# Tuning a minibinder against a Lactococcus diguanylate cyclase

The target is a diguanylate cyclase from Lactococcus, possibly just one domain of the protein. The binding site combines a helix, neighboring strands and the loops around them.

Target sequence: MTRERNQKDEDTKTFIEEQGLIHLPTGQFDLKLLRTMLNMMPFEIDLIDADDNFIYFTDSDTRMHHRTTEQLNQELLSLHPEKPEHIRPTVQKILESFHDGTASHYEQWFPMAGKTCYINYYALRDCDGRYLGCMEFTGDISRIQGLRGIRTPHNSGKSE

Starting binder, 92 residues: GEEDEEDEKLVAAIAEALLEFAEEQADKAEEAAENGEDFEEIEEAIEILFEMFQALYNKFEDNEEVADQIEDGESELMSYGIRVLILKSQAQ

Here is the predicted structure of the unmutated complex.
């Protein structure tokens, strides 16, 4: 199972890297560059589609939220524990507010495990306002909070 | 050891009390939203709860099992925090 899934994932990545090209009003680039760019960022992205299924996560060693490919294409609520009992209803309220248009963004920051966790939930909408899905943007901003002085090519910088 | 087990029990009791208080704040937030009241005291209480969990983590971070337990509590507190935020945004 896991070996076959990994081989299929590798085959899919190879196909996309050879053939995918993205054209946007502001430029063009291939899917290999896009995947590389997304996985290089010090922040992680999780995507949920308009049917509330978990469909994508950036794959970096620095992720704060552990994700696996087995979680893909499952309903987001089912990926959260039933206990404590408030967890799933809270996730549902976020999604409902995005679906009905009463909200499009929630921003949080707080200490977690000795780091400062910075989380944003975004409703993604097309130009007609149609809900496309949700993006969760997460990162550890502890180092950024500690930056001091100036860092340039001529000095090492400081992060106190 | 015995000290580790005592620390696990102590942290579990503290975390449970803090999370019960967080639930009370979420309940107050529902009432505040219904009654058109402000959220200042509720938000301050949630902030203090995060600070208290951070102090717990700093004290016990070298005990991996206790630190994991504290992180679970921080995640639960985060869920109460976003619930309060949602209620505040809907009341405006």
């Amino acid at each position: 199972m896991t070996r076959e899934r990994n081989q299929k994932d590798e085959d899919t990545k190879t196909f996309i890297e050879e053939q995918g090209l993205i054209h946007l009003p502001t430029g063009q680039f291939d899917l290999k560059l896009l995947r590389t760019m997304l996985n290089m960022m010090p922040f992680e992205i999780d995507l949920i589609d308009a049917d509330d299924n978990f469909i994508y996560f950036t794959d970096s060693d620095t992720r704060m939220h552990h994700r696996t490919t087995e979680q893909l294409n499952q309903e987001l609520l089912s990926l959260h524990p039933e206990k404590p009992e408030h967890i799933r209803p809270t996730v549902q309220k976020i999604l409902e507010s995005f679906h009905d248009g009463t909200a499009s963004h929630y921003e949080q920051w707080f200490p977690m495990a000795g780091k400062t966790c910075y989380i944003n939930y975004y409703a993604l909408r097309d130009c007609d306002g149609r809900y496309l899905g949700c993006m969760e943007f997460t990162g550890d901003i502890s180092r950024i909070q500690g930056l001091r002085g100036i860092r340039t090519p001529h000095n090492s910088g400081k992060s106190e | 050891g015995e000290e580790d087990e005592e620390d696990e029990k102590l942290v579990a009791a503290i975390a449970e009390a803090l999370l019960e208080f967080a639930e009370e704040q979420a309940d107050k937030a529902e009432e505040a939203a219904e009654n058109g009241e402000d959220f200042e005291e509720i938000e301050e209480a949630i902030e203090i709860l995060f600070e208290m969990f951070q102090a717990l983590y700093n004290k016990f971070e070298d005990n991996e099992e206790v630190a994991d337990q504290i992180e679970d509590g921080e995640s639960e507190l985060m869920s109460y925090g976003i619930r309060v935020l949602i209620l505040k945004s809907q009341a405006q």

The binder's third helix lies across the target's helical stretch from His86 to Ser97 and strand residues such as Tyr106, Gln108 and Phe110. Its second helix meets the target from Phe110 to Gly114.

All structures and changes in binding here are computed, and none has been measured. Every mutation is in the binder, and each design is built from, and compared with, the best design so far.

## 1. Glutamate 74 to phenylalanine

Changing glutamate 74 to phenylalanine, in the third helix, is predicted to destabilize the complex severely. The glutamate lies against the target's Met112 and hydrogen bonds to the backbone of Ala113. A phenyl ring is bulkier and cannot make that bond, which may explain the loss, though the mutant's placement is too uncertain to read contacts from. The starting design stays.

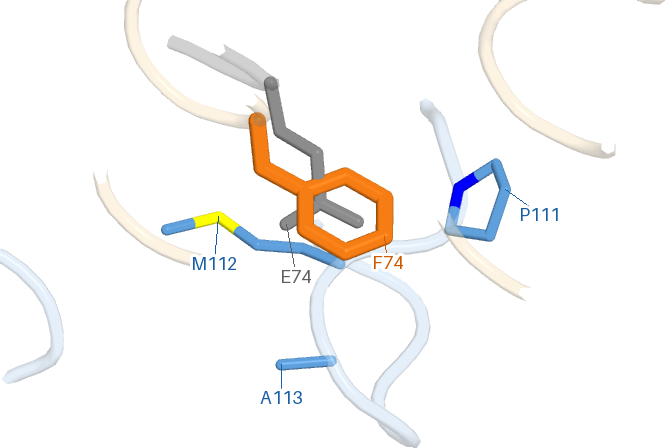
Glutamate 74 to phenylalanine near the target's Pro111, Met112 and Ala113, with the old side chain gray, the new one orange and target residues blue. In every panel, a dashed line is a polar contact in that particular model; the description keeps to bonds found in a majority of the models.

## 2. Tyrosine 57 to tryptophan, leucine 85 to isoleucine

With tyrosine 57 to tryptophan in the second helix and leucine 85 to isoleucine in the third, predicted binding is stronger. Trp57 gives up the tyrosine's hydrogen bond to the target's Ala113 backbone but still covers Ala113 and Gly114, small residues that leave room for a broad ring. Position 85 switches from the target's Tyr106 to Gln108, and the binder's Ile82 loses touch with the target's Ile94. Either mutation could supply the gain, and both are carried forward.

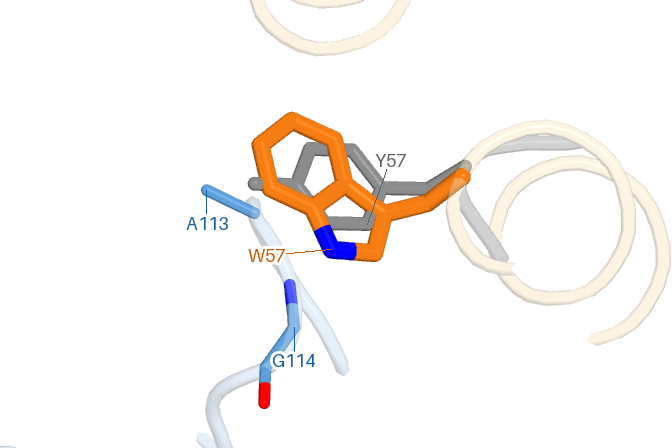
Tyrosine 57 to tryptophan, with the target's Ala113 and Gly114.

## 3. Serine 79 to tyrosine

Serine 79 to tyrosine, in the third helix, is predicted to strengthen binding. The serine only grazes the target's His86, Ile87 and Thr90. Tyrosine reaches far enough to rest against Ile87 and His80, and it hydrogen bonds to His80. It probably fills underused space, with a ring for the nonpolar surface and a hydroxyl for the histidine. This becomes the best design so far.

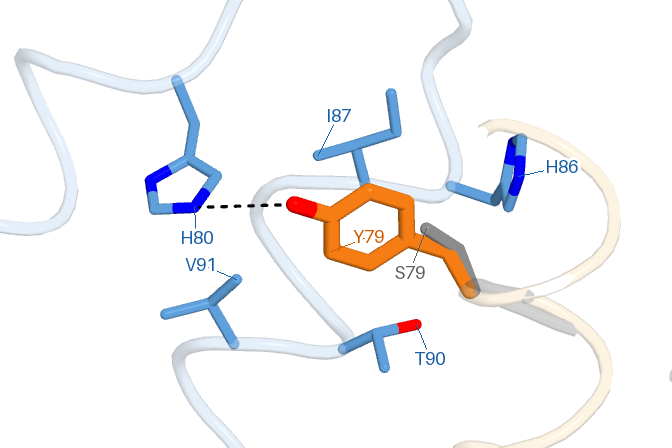
Serine 79 to tyrosine, with the target's His80, His86, Ile87, Thr90 and Val91.

## 4. Glutamate 74 to aspartate, arginine 83 to tyrosine

Computed binding goes down when glutamate 74 to aspartate is paired with arginine 83 to tyrosine, both in the third helix. Asp74 still touches the target's Met112 but, one carbon shorter, loses the bond to the Ala113 backbone. Tyr83 keeps the arginine's contact with the target's Lys93 and adds Thr90. The missing bond is a plausible cause, consistent with design 1, although the tyrosine may contribute. Neither mutation is kept.

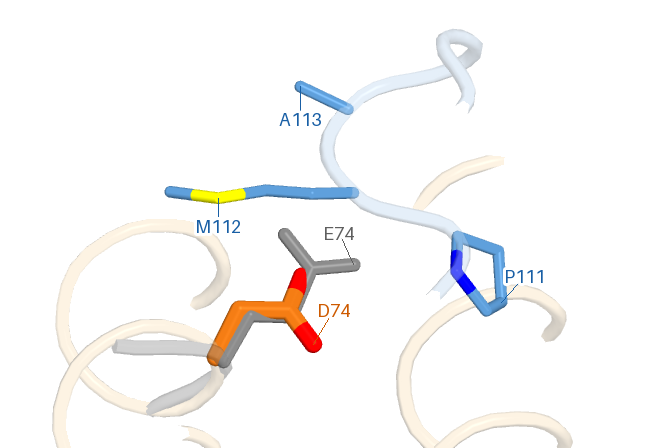
Glutamate 74 to aspartate, with the target's Pro111, Met112 and Ala113.

## 5. Glutamate 8 to leucine, glutamate 76 to aspartate

Glutamate 8 to leucine and glutamate 76 to aspartate together leave predicted binding about the same. Position 8, in the first helix, has no lasting contact with the target in either form. In the third helix, Asp76 retains the contact with the target's Pro84 and the hydrogen bond to His86. That bond uses the binder's backbone, so side-chain length may matter little. The best design so far is unchanged.

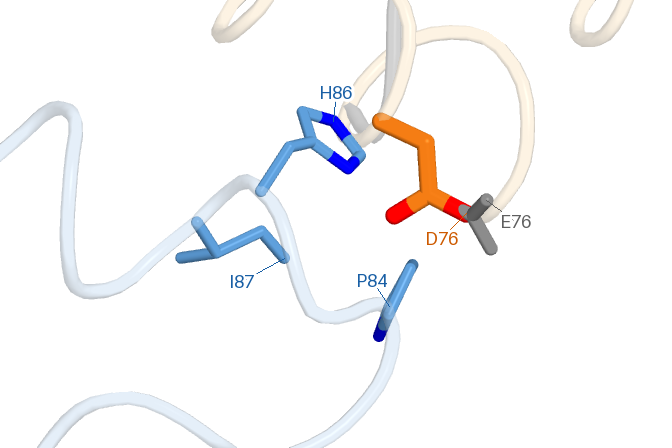
Glutamate 76 to aspartate, with the target's Pro84, His86 and Ile87.

## 6. Arginine 83 to aspartate

On its own, arginine 83 to aspartate is computed to be highly unfavorable. The arginine lies against the target's Lys93, whereas the aspartate meets Pro84 and hydrogen bonds to both the side chain and backbone of His86. The whole binder shifts: its Glu76 loses its hold on those same two residues, and its Glu30 ends up near the target's Glu85, a like charge. The new bonds apparently come at the price of a poorer overall fit, and the mutation is dropped.

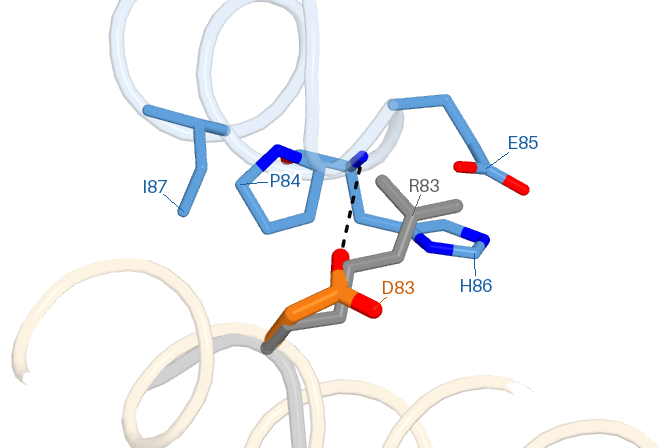
Arginine 83 to aspartate, with the old binder overlaid on the new pose and the target's Pro84, Glu85, His86 and Ile87.

## 7. Methionine 78 to isoleucine, tyrosine 80 to leucine

Two third-helix mutations, methionine 78 to isoleucine and tyrosine 80 to leucine, make predicted binding much weaker. Ile78 keeps the target's Phe110 and gains Ile119, but loses the methionine's contact and backbone hydrogen bond with Gln108. Tyr80 rests against the target's His86 and hydrogen bonds to it, while leucine hardly reaches it. A branched residue may sit badly against the strand, or the ring may be missed. The pair cannot separate these explanations and is set aside.

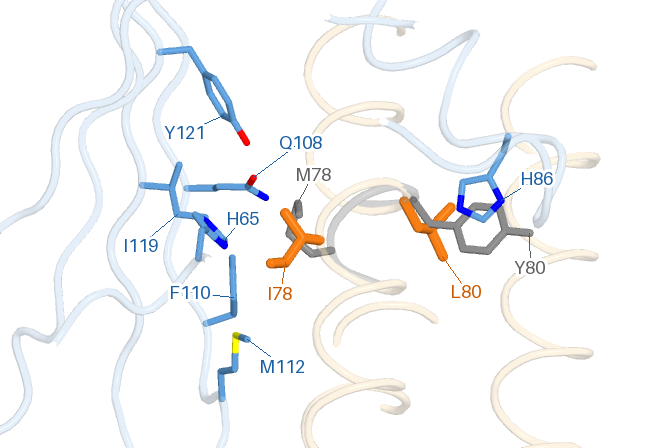
Methionine 78 to isoleucine and tyrosine 80 to leucine, with target residues including His86, Gln108, Phe110 and Ile119.

## 8. Tyrosine 79 to histidine, isoleucine 82 to asparagine

Combining tyrosine 79 to histidine with isoleucine 82 to asparagine is predicted to weaken binding sharply. His79 still meets the target's Ile87 but no longer reaches His80. Asn82 trades the isoleucine's packing against the target's Gln108 and Tyr121 for a hydrogen bond to Gln108, and the backbone bond from the binder's Met78 disappears. Both changes remove nonpolar surface from the middle of the third helix, which the new polar contacts seem unable to repay. Neither is retained.

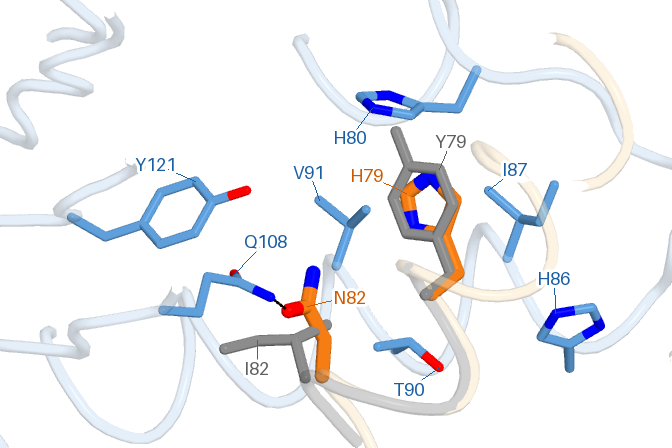
Tyrosine 79 to histidine and isoleucine 82 to asparagine, with target residues including His80, Ile87, Gln108 and Tyr121.

## 9. Phenylalanine 50 to valine

In the second helix, phenylalanine 50 to valine is predicted to destabilize the complex. Both side chains touch the target's Phe110 and Pro111, so the contact partners alone do not explain it. Aromatic rings pair well with proline and with each other, and the smaller valine probably covers less of this patch. Phe50 stays.

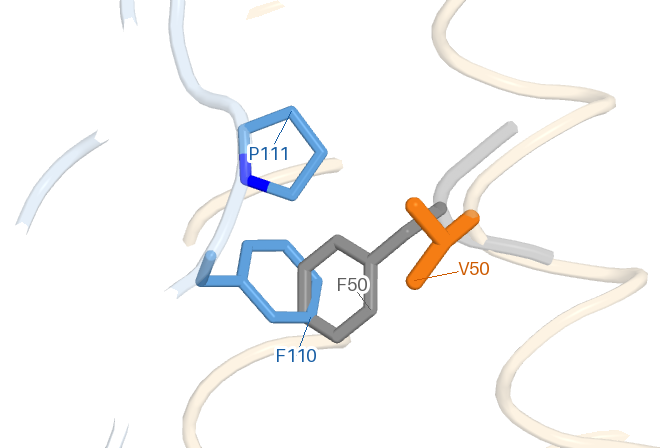
Phenylalanine 50 to valine, with the target's Phe110 and Pro111.

## 10. Phenylalanine 50 to tyrosine, leucine 87 to isoleucine

Computed binding holds roughly steady with phenylalanine 50 to tyrosine and leucine 87 to isoleucine. Tyr50 keeps a ring against the target's Phe110 and Pro111, supporting the idea that this patch suits an aromatic. Leu87, late in the third helix, only brushes the target's Lys93, so little seems lost when isoleucine makes no lasting contact. The pair is not adopted.

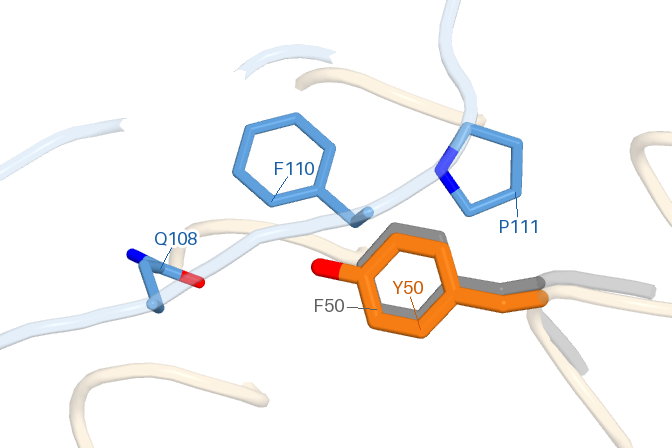
Phenylalanine 50 to tyrosine, with the target's Gln108, Phe110 and Pro111.

## 11. Tryptophan 57 to proline, glutamate 71 to glutamine

Tryptophan 57 to proline with glutamate 71 to glutamine sends computed binding far down. Pro57 loses the ring's contacts with the target's Ala113 and Gly114, and proline also tends to disrupt helices. Gln71, in the third helix, keeps the target's Ala113 but lets go of Met112. The proline is the likelier cause, though it is not tested alone. Both are discarded.

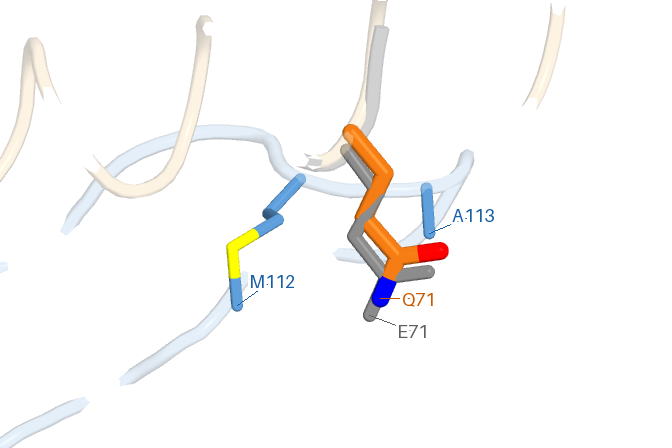
Glutamate 71 to glutamine, with the target's Met112 and Ala113.

## 12. Glutamate 76 to lysine, isoleucine 86 to valine

Predicted binding is essentially unchanged by glutamate 76 to lysine plus isoleucine 86 to valine. Despite the reversed charge, Lys76 keeps the contact with the target's Pro84 and the backbone bond to His86. Val86, in the third helix, meets the same target residues as isoleucine: Lys93, Ile94 and Tyr106. A slightly smaller hydrophobic side chain appears sufficient there. The best design so far stands.

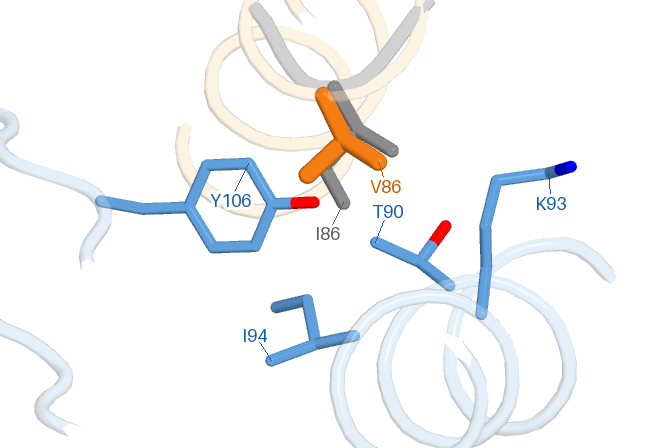
Isoleucine 86 to valine, with the target's Thr90, Lys93, Ile94 and Tyr106.

## 13. Glutamate 76 to glycine, arginine 83 to glutamate

Together, glutamate 76 to glycine and arginine 83 to glutamate are computed to be about neutral. Gly76 loses the target's Pro84 yet keeps the backbone bond to His86. Glu83 forms a salt bridge with the target's Lys93, as does the binder's Glu30. Negative charge alone therefore seems not to explain design 6, since the longer glutamate engages Lys93 without the shift seen with aspartate. The two mutations might also offset each other, and neither is carried forward.

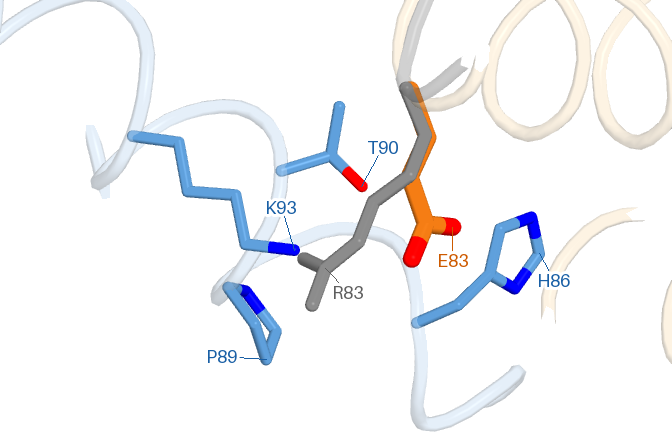
Arginine 83 to glutamate, with the target's His86, Pro89, Thr90 and Lys93.

## 14. Methionine 78 to alanine, serine 89 to glutamine

Methionine 78 to alanine together with serine 89 to glutamine is predicted to stabilize the complex. Ala78 no longer packs against the target's Gln108, but keeps the backbone bond to it and the contact with Phe110, so a long side chain appears unnecessary. Near the end of the third helix, Ser89 scarcely reaches the target's Tyr106. The longer glutamine lies against that ring and hydrogen bonds to the backbone of His105. The credit cannot be divided, and the pair joins the best design so far.

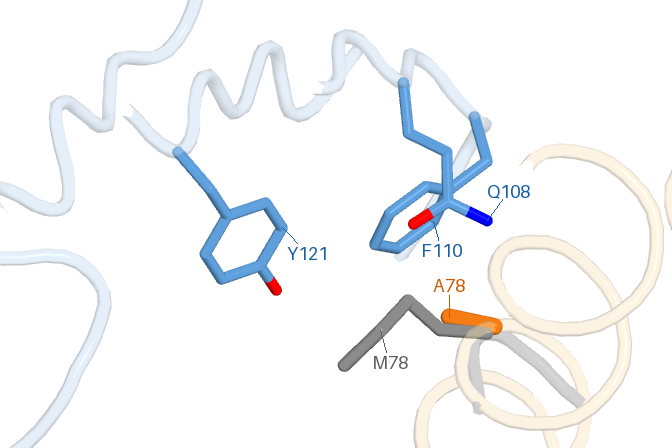
Methionine 78 to alanine, with the target's Gln108, Phe110 and Tyr121.

## 15. Tyrosine 80 to tryptophan, arginine 83 to aspartate

Tyrosine 80 to tryptophan alongside arginine 83 to aspartate is predicted to weaken binding greatly. Position 80 moves from the target's His86 to Pro84. Position 83 gives up the hydrogen bond that arginine now makes to the target's Thr90 and again engages Pro84 and His86. The binder shifts as in design 6, bringing its Glu30 near the target's Glu85. Aspartate alone produces that pattern, so this says little about tryptophan. Neither is kept.

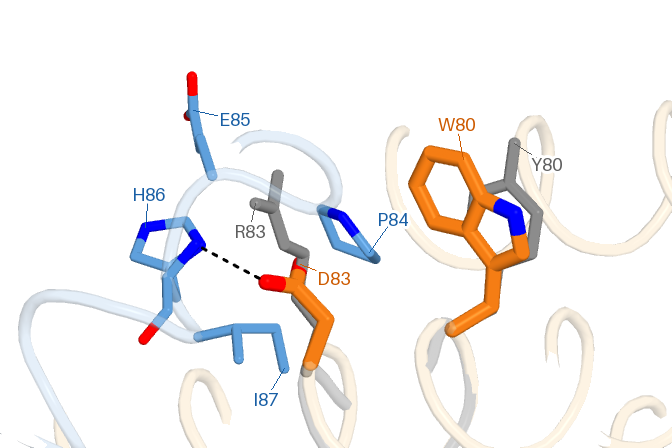
Arginine 83 to aspartate and tyrosine 80 to tryptophan, with the old binder overlaid on the new pose and the target's Pro84, Glu85, His86 and Ile87.

## 16. Tryptophan 57 to tyrosine, isoleucine 82 to methionine

With tryptophan 57 to tyrosine and isoleucine 82 to methionine, computed binding barely moves. Tyr57 covers the target's Ala113 and Gly114 and regains its bond to the Ala113 backbone. The flexible Met82 keeps the target's Gln108 and Tyr121 and adds Thr90, Ile94 and Tyr106. The contacts do not explain why this brings no gain, and the pair is not adopted.

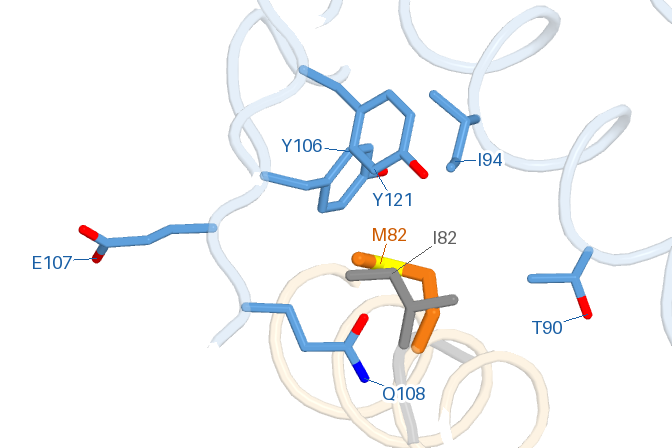
Isoleucine 82 to methionine, with target residues including Thr90, Ile94, Tyr106, Gln108 and Tyr121.

## What the predictions favor

Design 14 is the best overall, with a confidently modelled interface and much stronger predicted binding than the start. It carries Trp57, Ala78, Tyr79, Ile85 and Gln89.

Final sequence: GEEDEEDEKLVAAIAEALLEFAEEQADKAEEAAENGEDFEEIEEAIEILFEMFQALWNKFEDNEEVADQIEDGESELAYYGIRVIILKQQAQ

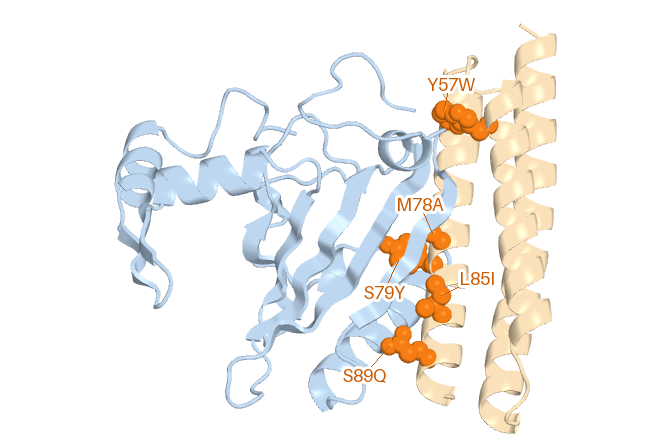
The final complex, with the target pale blue, the binder pale orange and side chains that differ from the start as orange spheres.

Along the target's Phe110 to Gly114 stretch, the predictions favor aromatic rings at binder positions 50 and 57, and glutamate at 74 to reach the Ala113 backbone. The clearest single gain is tyrosine at 79, against the target's His80 and Ile87.

Across the target's helix and strands, they favor hydrophobic side chains at binder positions 82 and 86. Evidence from paired mutations supports alanine at 78 with its backbone bond to the target's Gln108, tyrosine at 80 beside His86, isoleucine at 85, and glutamine at 89 reaching His105. Binder position 76 tolerates varied side chains, apparently because it bonds through its backbone.

The mutations to avoid on their own are phenylalanine at 74, aspartate at 83 and valine at 50. Proline at 57, aspartate at 74, tyrosine at 83, isoleucine at 78, leucine at 80, histidine at 79 and asparagine at 82 are also suspect, though each appears only in a pair predicted to weaken binding.